Target, a tetratricopeptide repeat protein from Actinomycetes: MPIIHDVAAGPGWILSGKDLRPRITDVGLFREGMKDDPLALAIEALWLGDPARALRMLSREEQTLRVRALSADCLRDLGRADEALAEYNKLVKLAQGTRSEAFMVQHRGKVHLVLGNRNEAIEDFQRSVNLRTGGDESLLASALQALEFAQQSA

Starting design, a 66-residue minibinder: MSELEKFYERAKKRFASGEVKSLKEALKLLQEFEKLAEKYPELKEEYKSKFLKLYRKVAKPYYDLY

Structure prediction before any mutation:
Amino acid sequence: MPIIHDVAAGPGWILSGKDLRPRITDVGLFREGMKDDPLALAIEALWLGDPARALRMLSREEQTLRVRALSADCLRDLGRADEALAEYNKLVKLAQGTRSEAFMVQHRGKVHLVLGNRNEAIEDFQRSVNLRTGGDESLLASALQALEFAQQSA
Amino acid sequence: MSELEKFYERAKKRFASGEVKSLKEALKLLQEFEKLAEKYPELKEEYKSKFLKLYRKVAKPYYDLY
Repeated sequence: MPIIHDVAAGPGWILSGKDLRPRITDVGLFREGMKDDPLALAIEALWLGDPARALRMLSREEQTLRVRALSADCLRDLGRADEALAEYNKLVKLAQGTRSEAFMVQHRGKVHLVLGNRNEAIEDFQRSVNLRTGGDESLLASALQALEFAQQSA
Repeated sequence: MSELEKFYERAKKRFASGEVKSLKEALKLLQEFEKLAEKYPELKEEYKSKFLKLYRKVAKPYYDLY
């Protein structure tokens, strides 16, 4: 079976080809690279496998589309993927035509995978690839990785 | 100047001029920096901090896209 390669997504972290999850590979480098992001601590908690703590942190933030998306990712990891899907459906509509649309669609696809909705995940990942084509190649690589992963999941 | 210091100064100019505009280019330079920094352990931590400050300026508009 073809290997789906990791995507080197930022300082000290990757997107795993095995499960599409972000993996912190060097905590010090990750923290330094995320130093200016006000949500960095919540993201770290989520990515280190503490979605309950991350969700509590996010509940205290202004409920921007980004905070809502990260909260939905927490719900997915807490076994509440049906609630995460409902939220991402709203976020995709709100982000339509904006620079955030590809992100919302791609992350909805990851929720679909957890729910066993392979065809819906492929549709979302294909849409993200289409939206990111011609843009930043690193972001496109993440969408291509996700599409390849879902297509091999049979 | 060491090879690492020369690399950083060239990178600093490229970031300042706007030549490094994409996340992919910034990540590629970071990877090159990290390989080179292994050869200069006395300078590694100082210049890693300096380089990541340049990286964060390019990455900041992408925080809500990844």

The site on the target combines a largely nonpolar stretch from A8 to W13, an acidic region around E32 and D36, the basic R66, R99 and R132, and the segment from D136 to L139. The binder meets it with helices 2 and 3 and its C-terminal tail. All structures and binding effects here are computed, with no experimental measurements behind them. Each variant is built on and compared with the best design so far, called the template.

## Variant 1: L65S

In the binder's tail, L65 lies against target R99 and L139, and its backbone hydrogen-bonds to target R132. L65S makes predicted binding weaker. No reliable pose emerges, but serine may be too short to cover that surface.

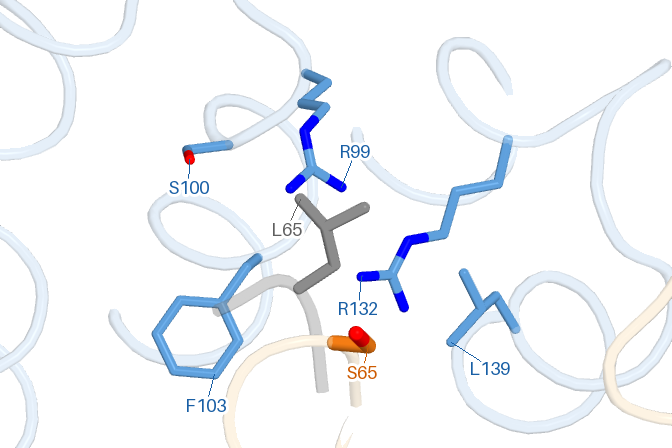
L65S, with the old side chain in gray, the new one in orange, and target residues including R99, R132 and L139 in blue. In every panel, a dashed line is a polar contact in that particular model; the description keeps to bonds found in a majority of the models.

## Variant 2: R56Y/L65D

This pairs another replacement of L65 with one of R56, a helix 3 residue that forms salt bridges with target E32 and D36. The pair seems to hurt predicted binding. The pose is uncertain; losing those bridges and shortening residue 65 are both plausible costs.

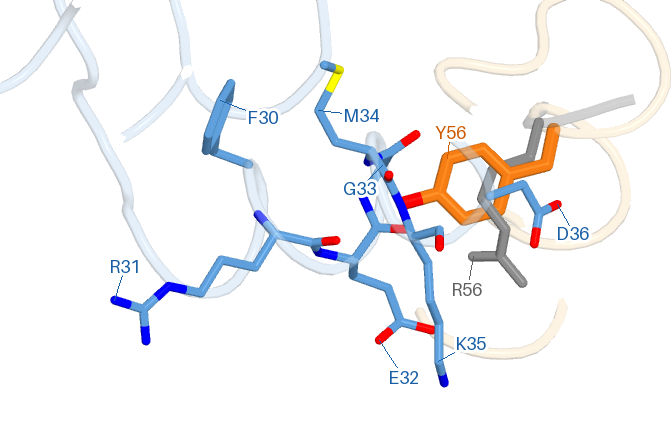
R56Y laid onto the earlier design's pose, near target E32, G33, K35 and D36.

## Variant 3: K24H

K24, on helix 2, makes a salt bridge with target E137 and a backbone hydrogen bond to target D136. The predicted verdict on K24H is a large gain, and it becomes the template. Histidine keeps the backbone bond and hydrogen-bonds to target E137 and S138. Those bonds could help, or a more compact residue may simply fit better.

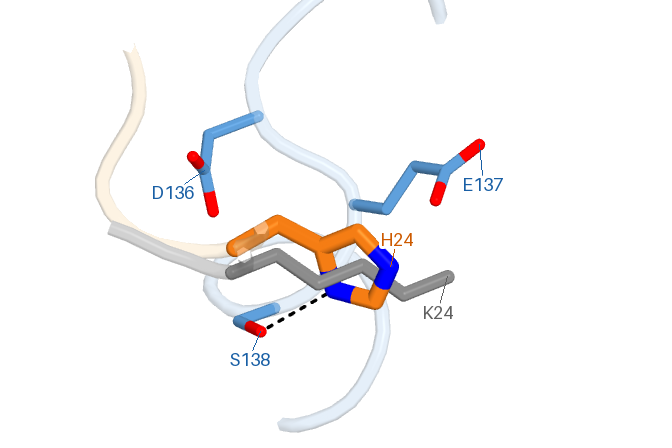
K24H beside target D136, E137 and S138.

## Variant 4: L27R/Y66F

L27, on helix 2, covers target A9 and G10, while the terminal Y66 touches target A9, W13, L15 and L139. With L27R/Y66F applied, binding is expected to fall sharply. Arginine hydrogen-bonds to the backbone of target A8, and phenylalanine keeps most of tyrosine's neighbours. Placing a charge against a nonpolar strand may be costly, though either edit could be responsible.

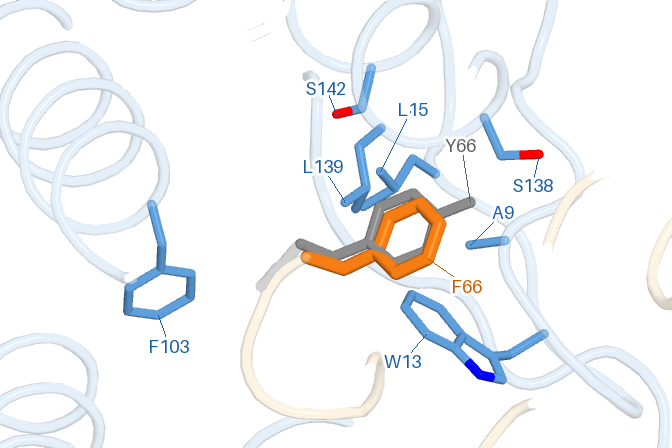
Y66F among target A9, W13, S138 and L139.

## Variant 5: L27F

Here L27, over target A9 and G10, changes alone. The computed result is a loss relative to the template. The ring reaches target A8, G10 and P11 but leaves A9, and binder D64 loses a salt bridge with target R66. Leucine probably matches this strand's shape better.

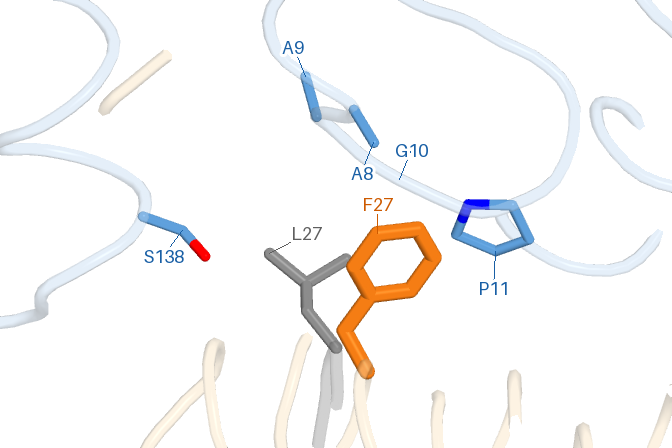
L27F against target A8, A9, G10 and P11.

## Variant 6: Y66I

Besides its nonpolar contacts around target W13, Y66 has a backbone hydrogen bond to target H107. Y66I makes predicted binding stronger and is carried forward. Isoleucine retains only target W13 and L139, so the contacts do not explain the gain. A smaller aliphatic residue may let the tail settle more easily.

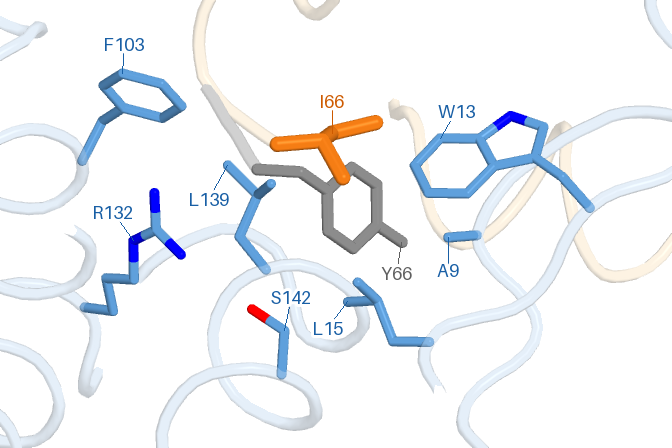
Y66I near target A9, W13, L15 and L139.

## Variant 7: I66F

This edit puts a ring where I66 meets target W13 and L139. In the model, it seems to hurt binding. Phenylalanine touches more of the target and restores the backbone bond to target H107. Still, both aromatics rank below isoleucine, suggesting that fit matters more here than the extent of contact.

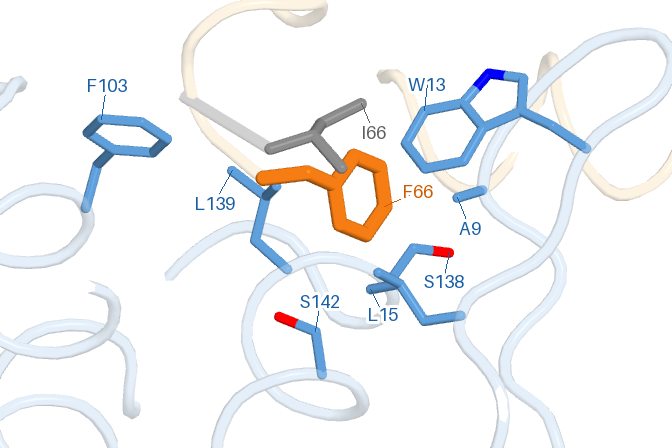
I66F among target W13, L15, L139 and S142.

## Variant 8: L27M/S49H/L52R/I66Y

In the template, L27 touches target A9, and I66 touches target W13 and L139. On helix 3, S49 grazes target E32 and L52 rests on target P11, L29 and E32. The predicted verdict is a large loss. There is no trustworthy pose to interpret. Tyrosine has already ranked below isoleucine, and arginine may disrupt the nonpolar contacts at 52, but their shares are unknown.

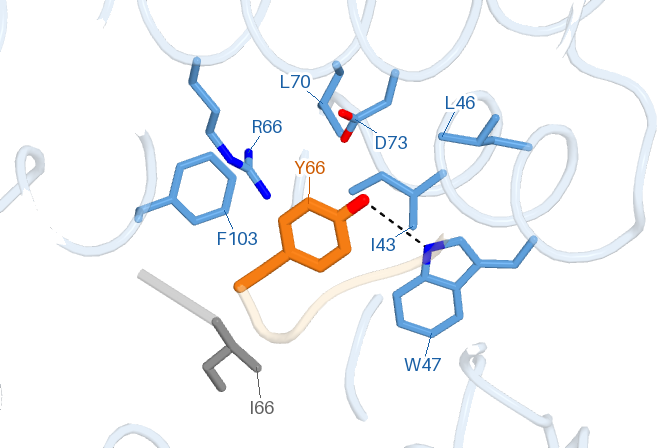
I66Y with target residues including W47, R66, L70 and F103.

## Variant 9: H24A

The H24 side chain hydrogen-bonds to target E137 and S138. With H24A applied, predicted binding is about maintained, and the template keeps histidine. Alanine loses both bonds but preserves the backbone bond to target D136. The earlier gain therefore probably owes more to removing lysine than to histidine's own bonds.

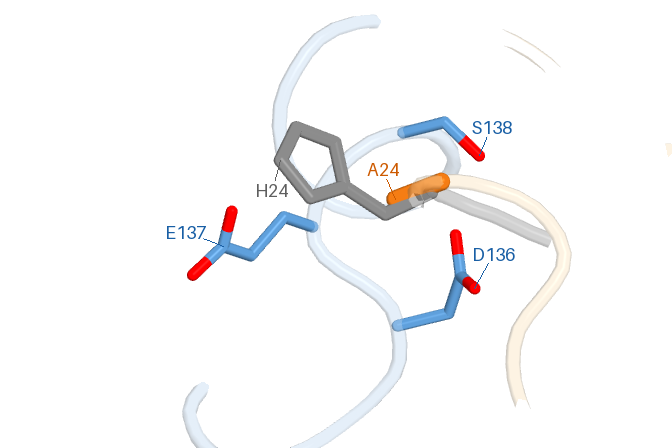
H24A beside target D136, E137 and S138.

## Variant 10: P61Y

P61, late in helix 3, hydrogen-bonds to target R99 through its backbone. For P61Y, the computed result is parity with the template, so proline stays. Tyrosine makes the same bond, which presumably depends little on the side chain.

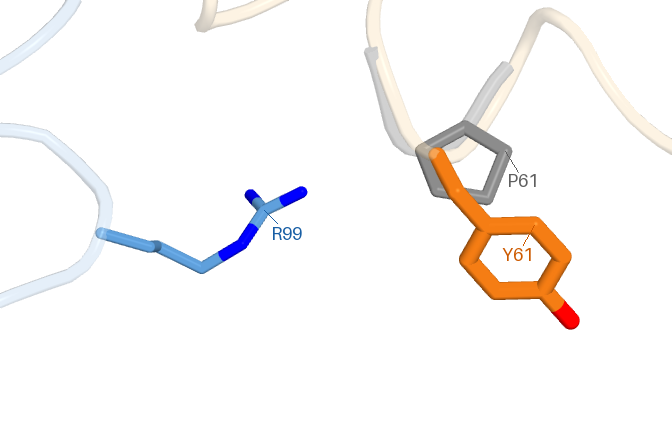
P61Y next to target R99.

## Variant 11: E34R

E34, on helix 2, leans on target L29. E34R makes no real difference to predicted binding and is not kept. Arginine touches the same leucine, suggesting that the contact uses the side chain's carbon atoms and tolerates either charge.

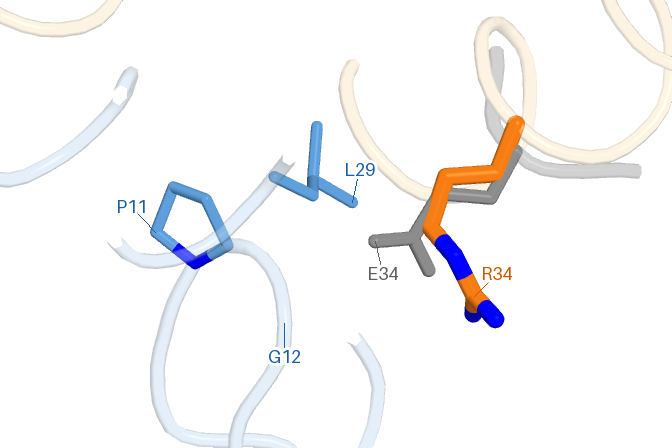
E34R near target P11, G12 and L29.

## Variant 12: Q31M/R56V/K60L/L65F

Q31 and K60 only brush target A8 and D36, respectively. R56 bridges target E32 and D36, and L65 covers target R99 and L139. Together the edits seem not to matter for predicted binding, and the template stands. M31 meets target A8, V56 keeps only target G33, L60 has no lasting contact, and F65 lies on target R99 and S100. New contacts, including a salt bridge from binder D64 to target R66, may offset the lost bridges.

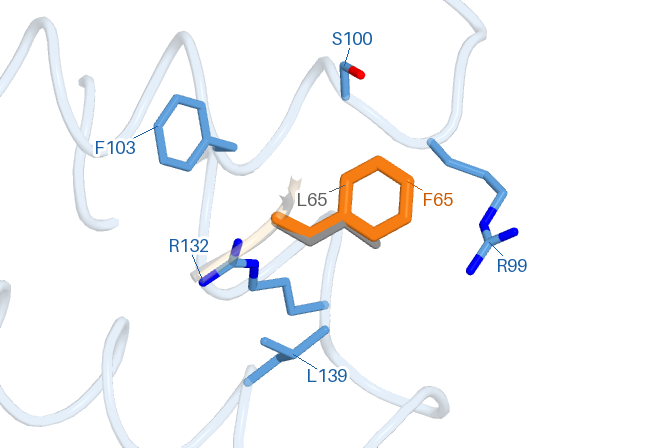
L65F near target R99, S100, R132 and L139.

## Variant 13: L23K

L23, on helix 2, sits against target S138 and L139, with a backbone hydrogen bond to target D136. The computed verdict on L23K is a large loss. Lysine keeps that bond and the target L139 contact, and adds a bond to the backbone of target A9. This probably fails to repay the cost of partly burying a charge.

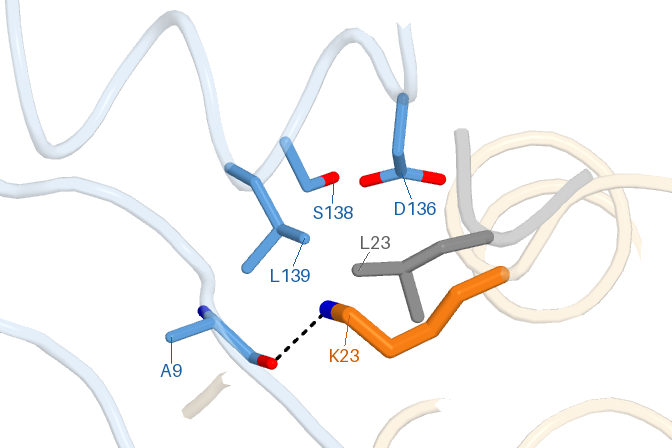
L23K among target A9, D136, S138 and L139.

## Variant 14: Y55W/L65E

Y55, on helix 3, rests on target P11, and L65 on target R99 and L139. With Y55W/L65E applied, predicted binding is enhanced, and both edits join the template. Tryptophan stays on target P11, while glutamate preserves leucine's contacts and adds a salt bridge with target R99. That charge pairing is a plausible cause, although this variant does not isolate it.

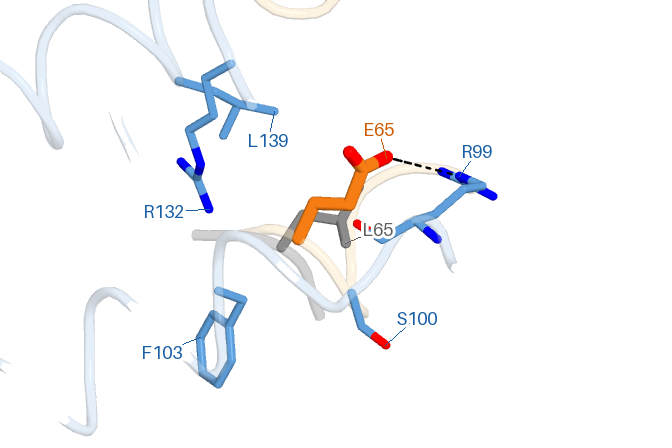
L65E beside target R99, R132 and L139.

## Variant 15: L30F/E34M/K48T/S49K

On helix 2, L30 touches target G10 and P11, while E34 touches target L29 and bonds to the backbone of target G12. K48 lies along target G28, L29 and E32, and S49 skims that glutamate. The computed result is a gain over the template, and the whole set is kept.

F30 spans target P11 and L29, M34 stays on that leucine as T48 largely withdraws, and K49 meets target E32. Near target D26, a repulsion with binder E38 and a salt bridge with binder K44 both disappear. Better nonpolar cover of target L29 may help, but no single edit can be credited.

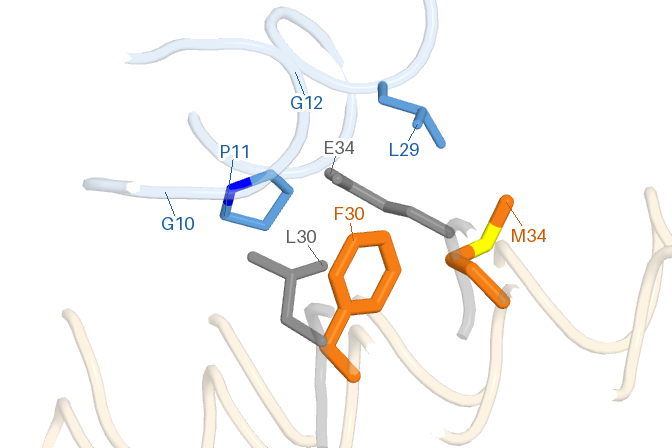
L30F/E34M near target G10, P11, G12 and L29.

## Variant 16: R56K/D64N

R56 pairs with both target E32 and D36, whereas D64 in the tail hardly reaches target R66, S100 and F103. R56K/D64N makes predicted binding much weaker. Lysine keeps the bridge to target D36 but loses the one to E32, and asparagine hydrogen-bonds to target R66. Arginine's broad head may span the acids better, though removing a negative charge near target R66 could also hurt.

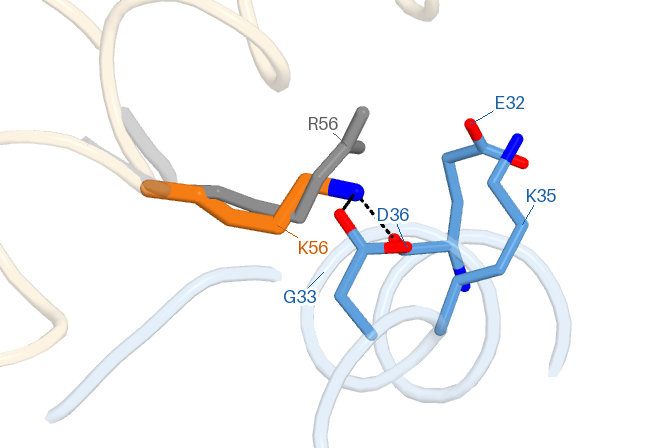
R56K facing target E32, G33, K35 and D36.

## Variant 17: L23I/L52M/E65D/I66V

L23 and E65 both touch target L139, L52 lies on target P11 and E32, and I66 meets target W13. These edits seem to hurt predicted binding badly. M52 and V66 keep their partners and D65 still bridges to target R99, but neither I23 nor D65 reaches target L139. Uncovering that leucine is one possible reason why such conservative edits cost so much together.

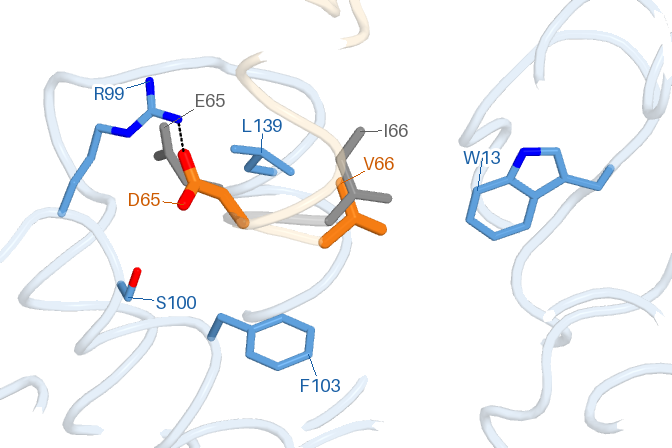
E65D/I66V near target W13, R99 and L139.

## Variant 18: W55Y

W55 now contacts target G10, P11 and G33. The predicted verdict on W55Y is neutral, and tryptophan stays. Tyrosine touches only target P11, so a ring on that proline appears sufficient. This points to L65E as the likelier source of the gain in variant 14.

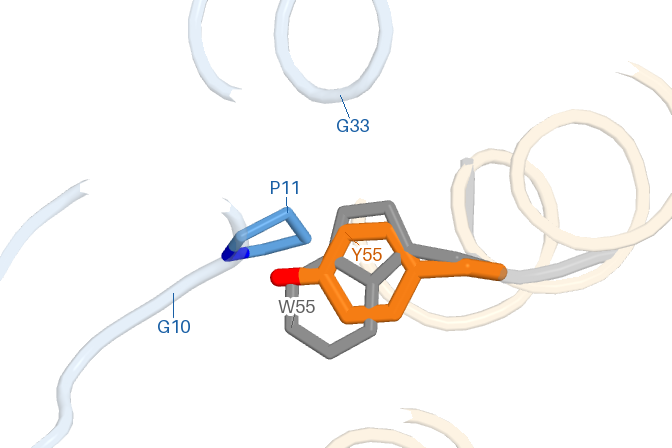
W55Y beside target G10, P11 and G33.

## Variant 19: F30M

F30 lies across target P11 and L29. With F30M applied, binding is expected to be reduced. Methionine holds the proline but loses the leucine, suggesting that the broad ring is useful for joining the two surfaces.

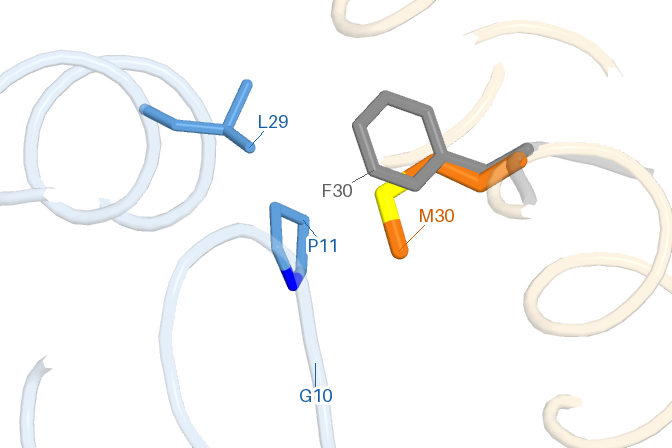
F30M near target G10, P11 and L29.

## The final design and the target's preferences

The best design is variant 15, predicted to bind far better than the start. It carries K24H/L30F/E34M/K48T/S49K/Y55W/L65E/Y66I.

Final sequence: MSELEKFYERAKKRFASGEVKSLHEALKLFQEFMKLAEKYPELKEEYTKKFLKLWRKVAKPYYDEI

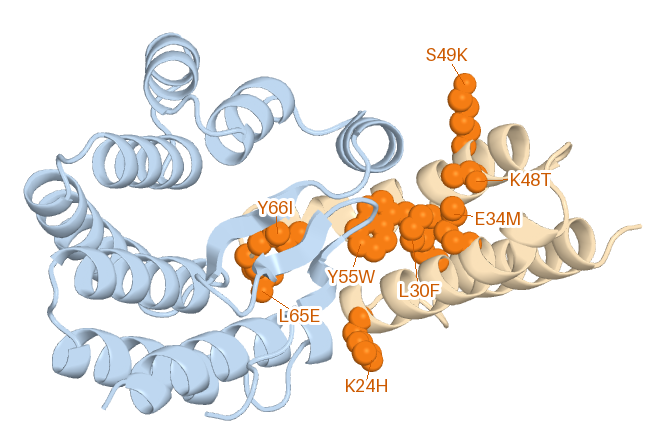
The whole final complex, with the target in pale blue, the binder in pale orange and side chains that differ from the start as orange spheres.

The predictions favor nonpolar cover for the target's nonpolar surfaces: binder L23 on target L139, L27 along target A8 to G10, F30 across target P11 and L29, and L52 plus tyrosine or tryptophan at 55 on target P11. At binder position 66, beside target W13, they prefer isoleucine to either aromatic tried.

Around these contacts, they favor complementary charges with enough reach. Glutamate at 65 pairs with target R99 while still touching target L139. Arginine at 56 spans target E32 and D36, although one combination does without it at no net cost. Position 24 accepts histidine or alanine, and positions 34 and 61 show some tolerance.

The predictions argue against lysine at 23 or 24, phenylalanine at 27, methionine at 30 and serine at 65. Arginine at 27 or 52, lysine at 56 and aspartate at 65 are also suspect, though they appear only alongside other edits.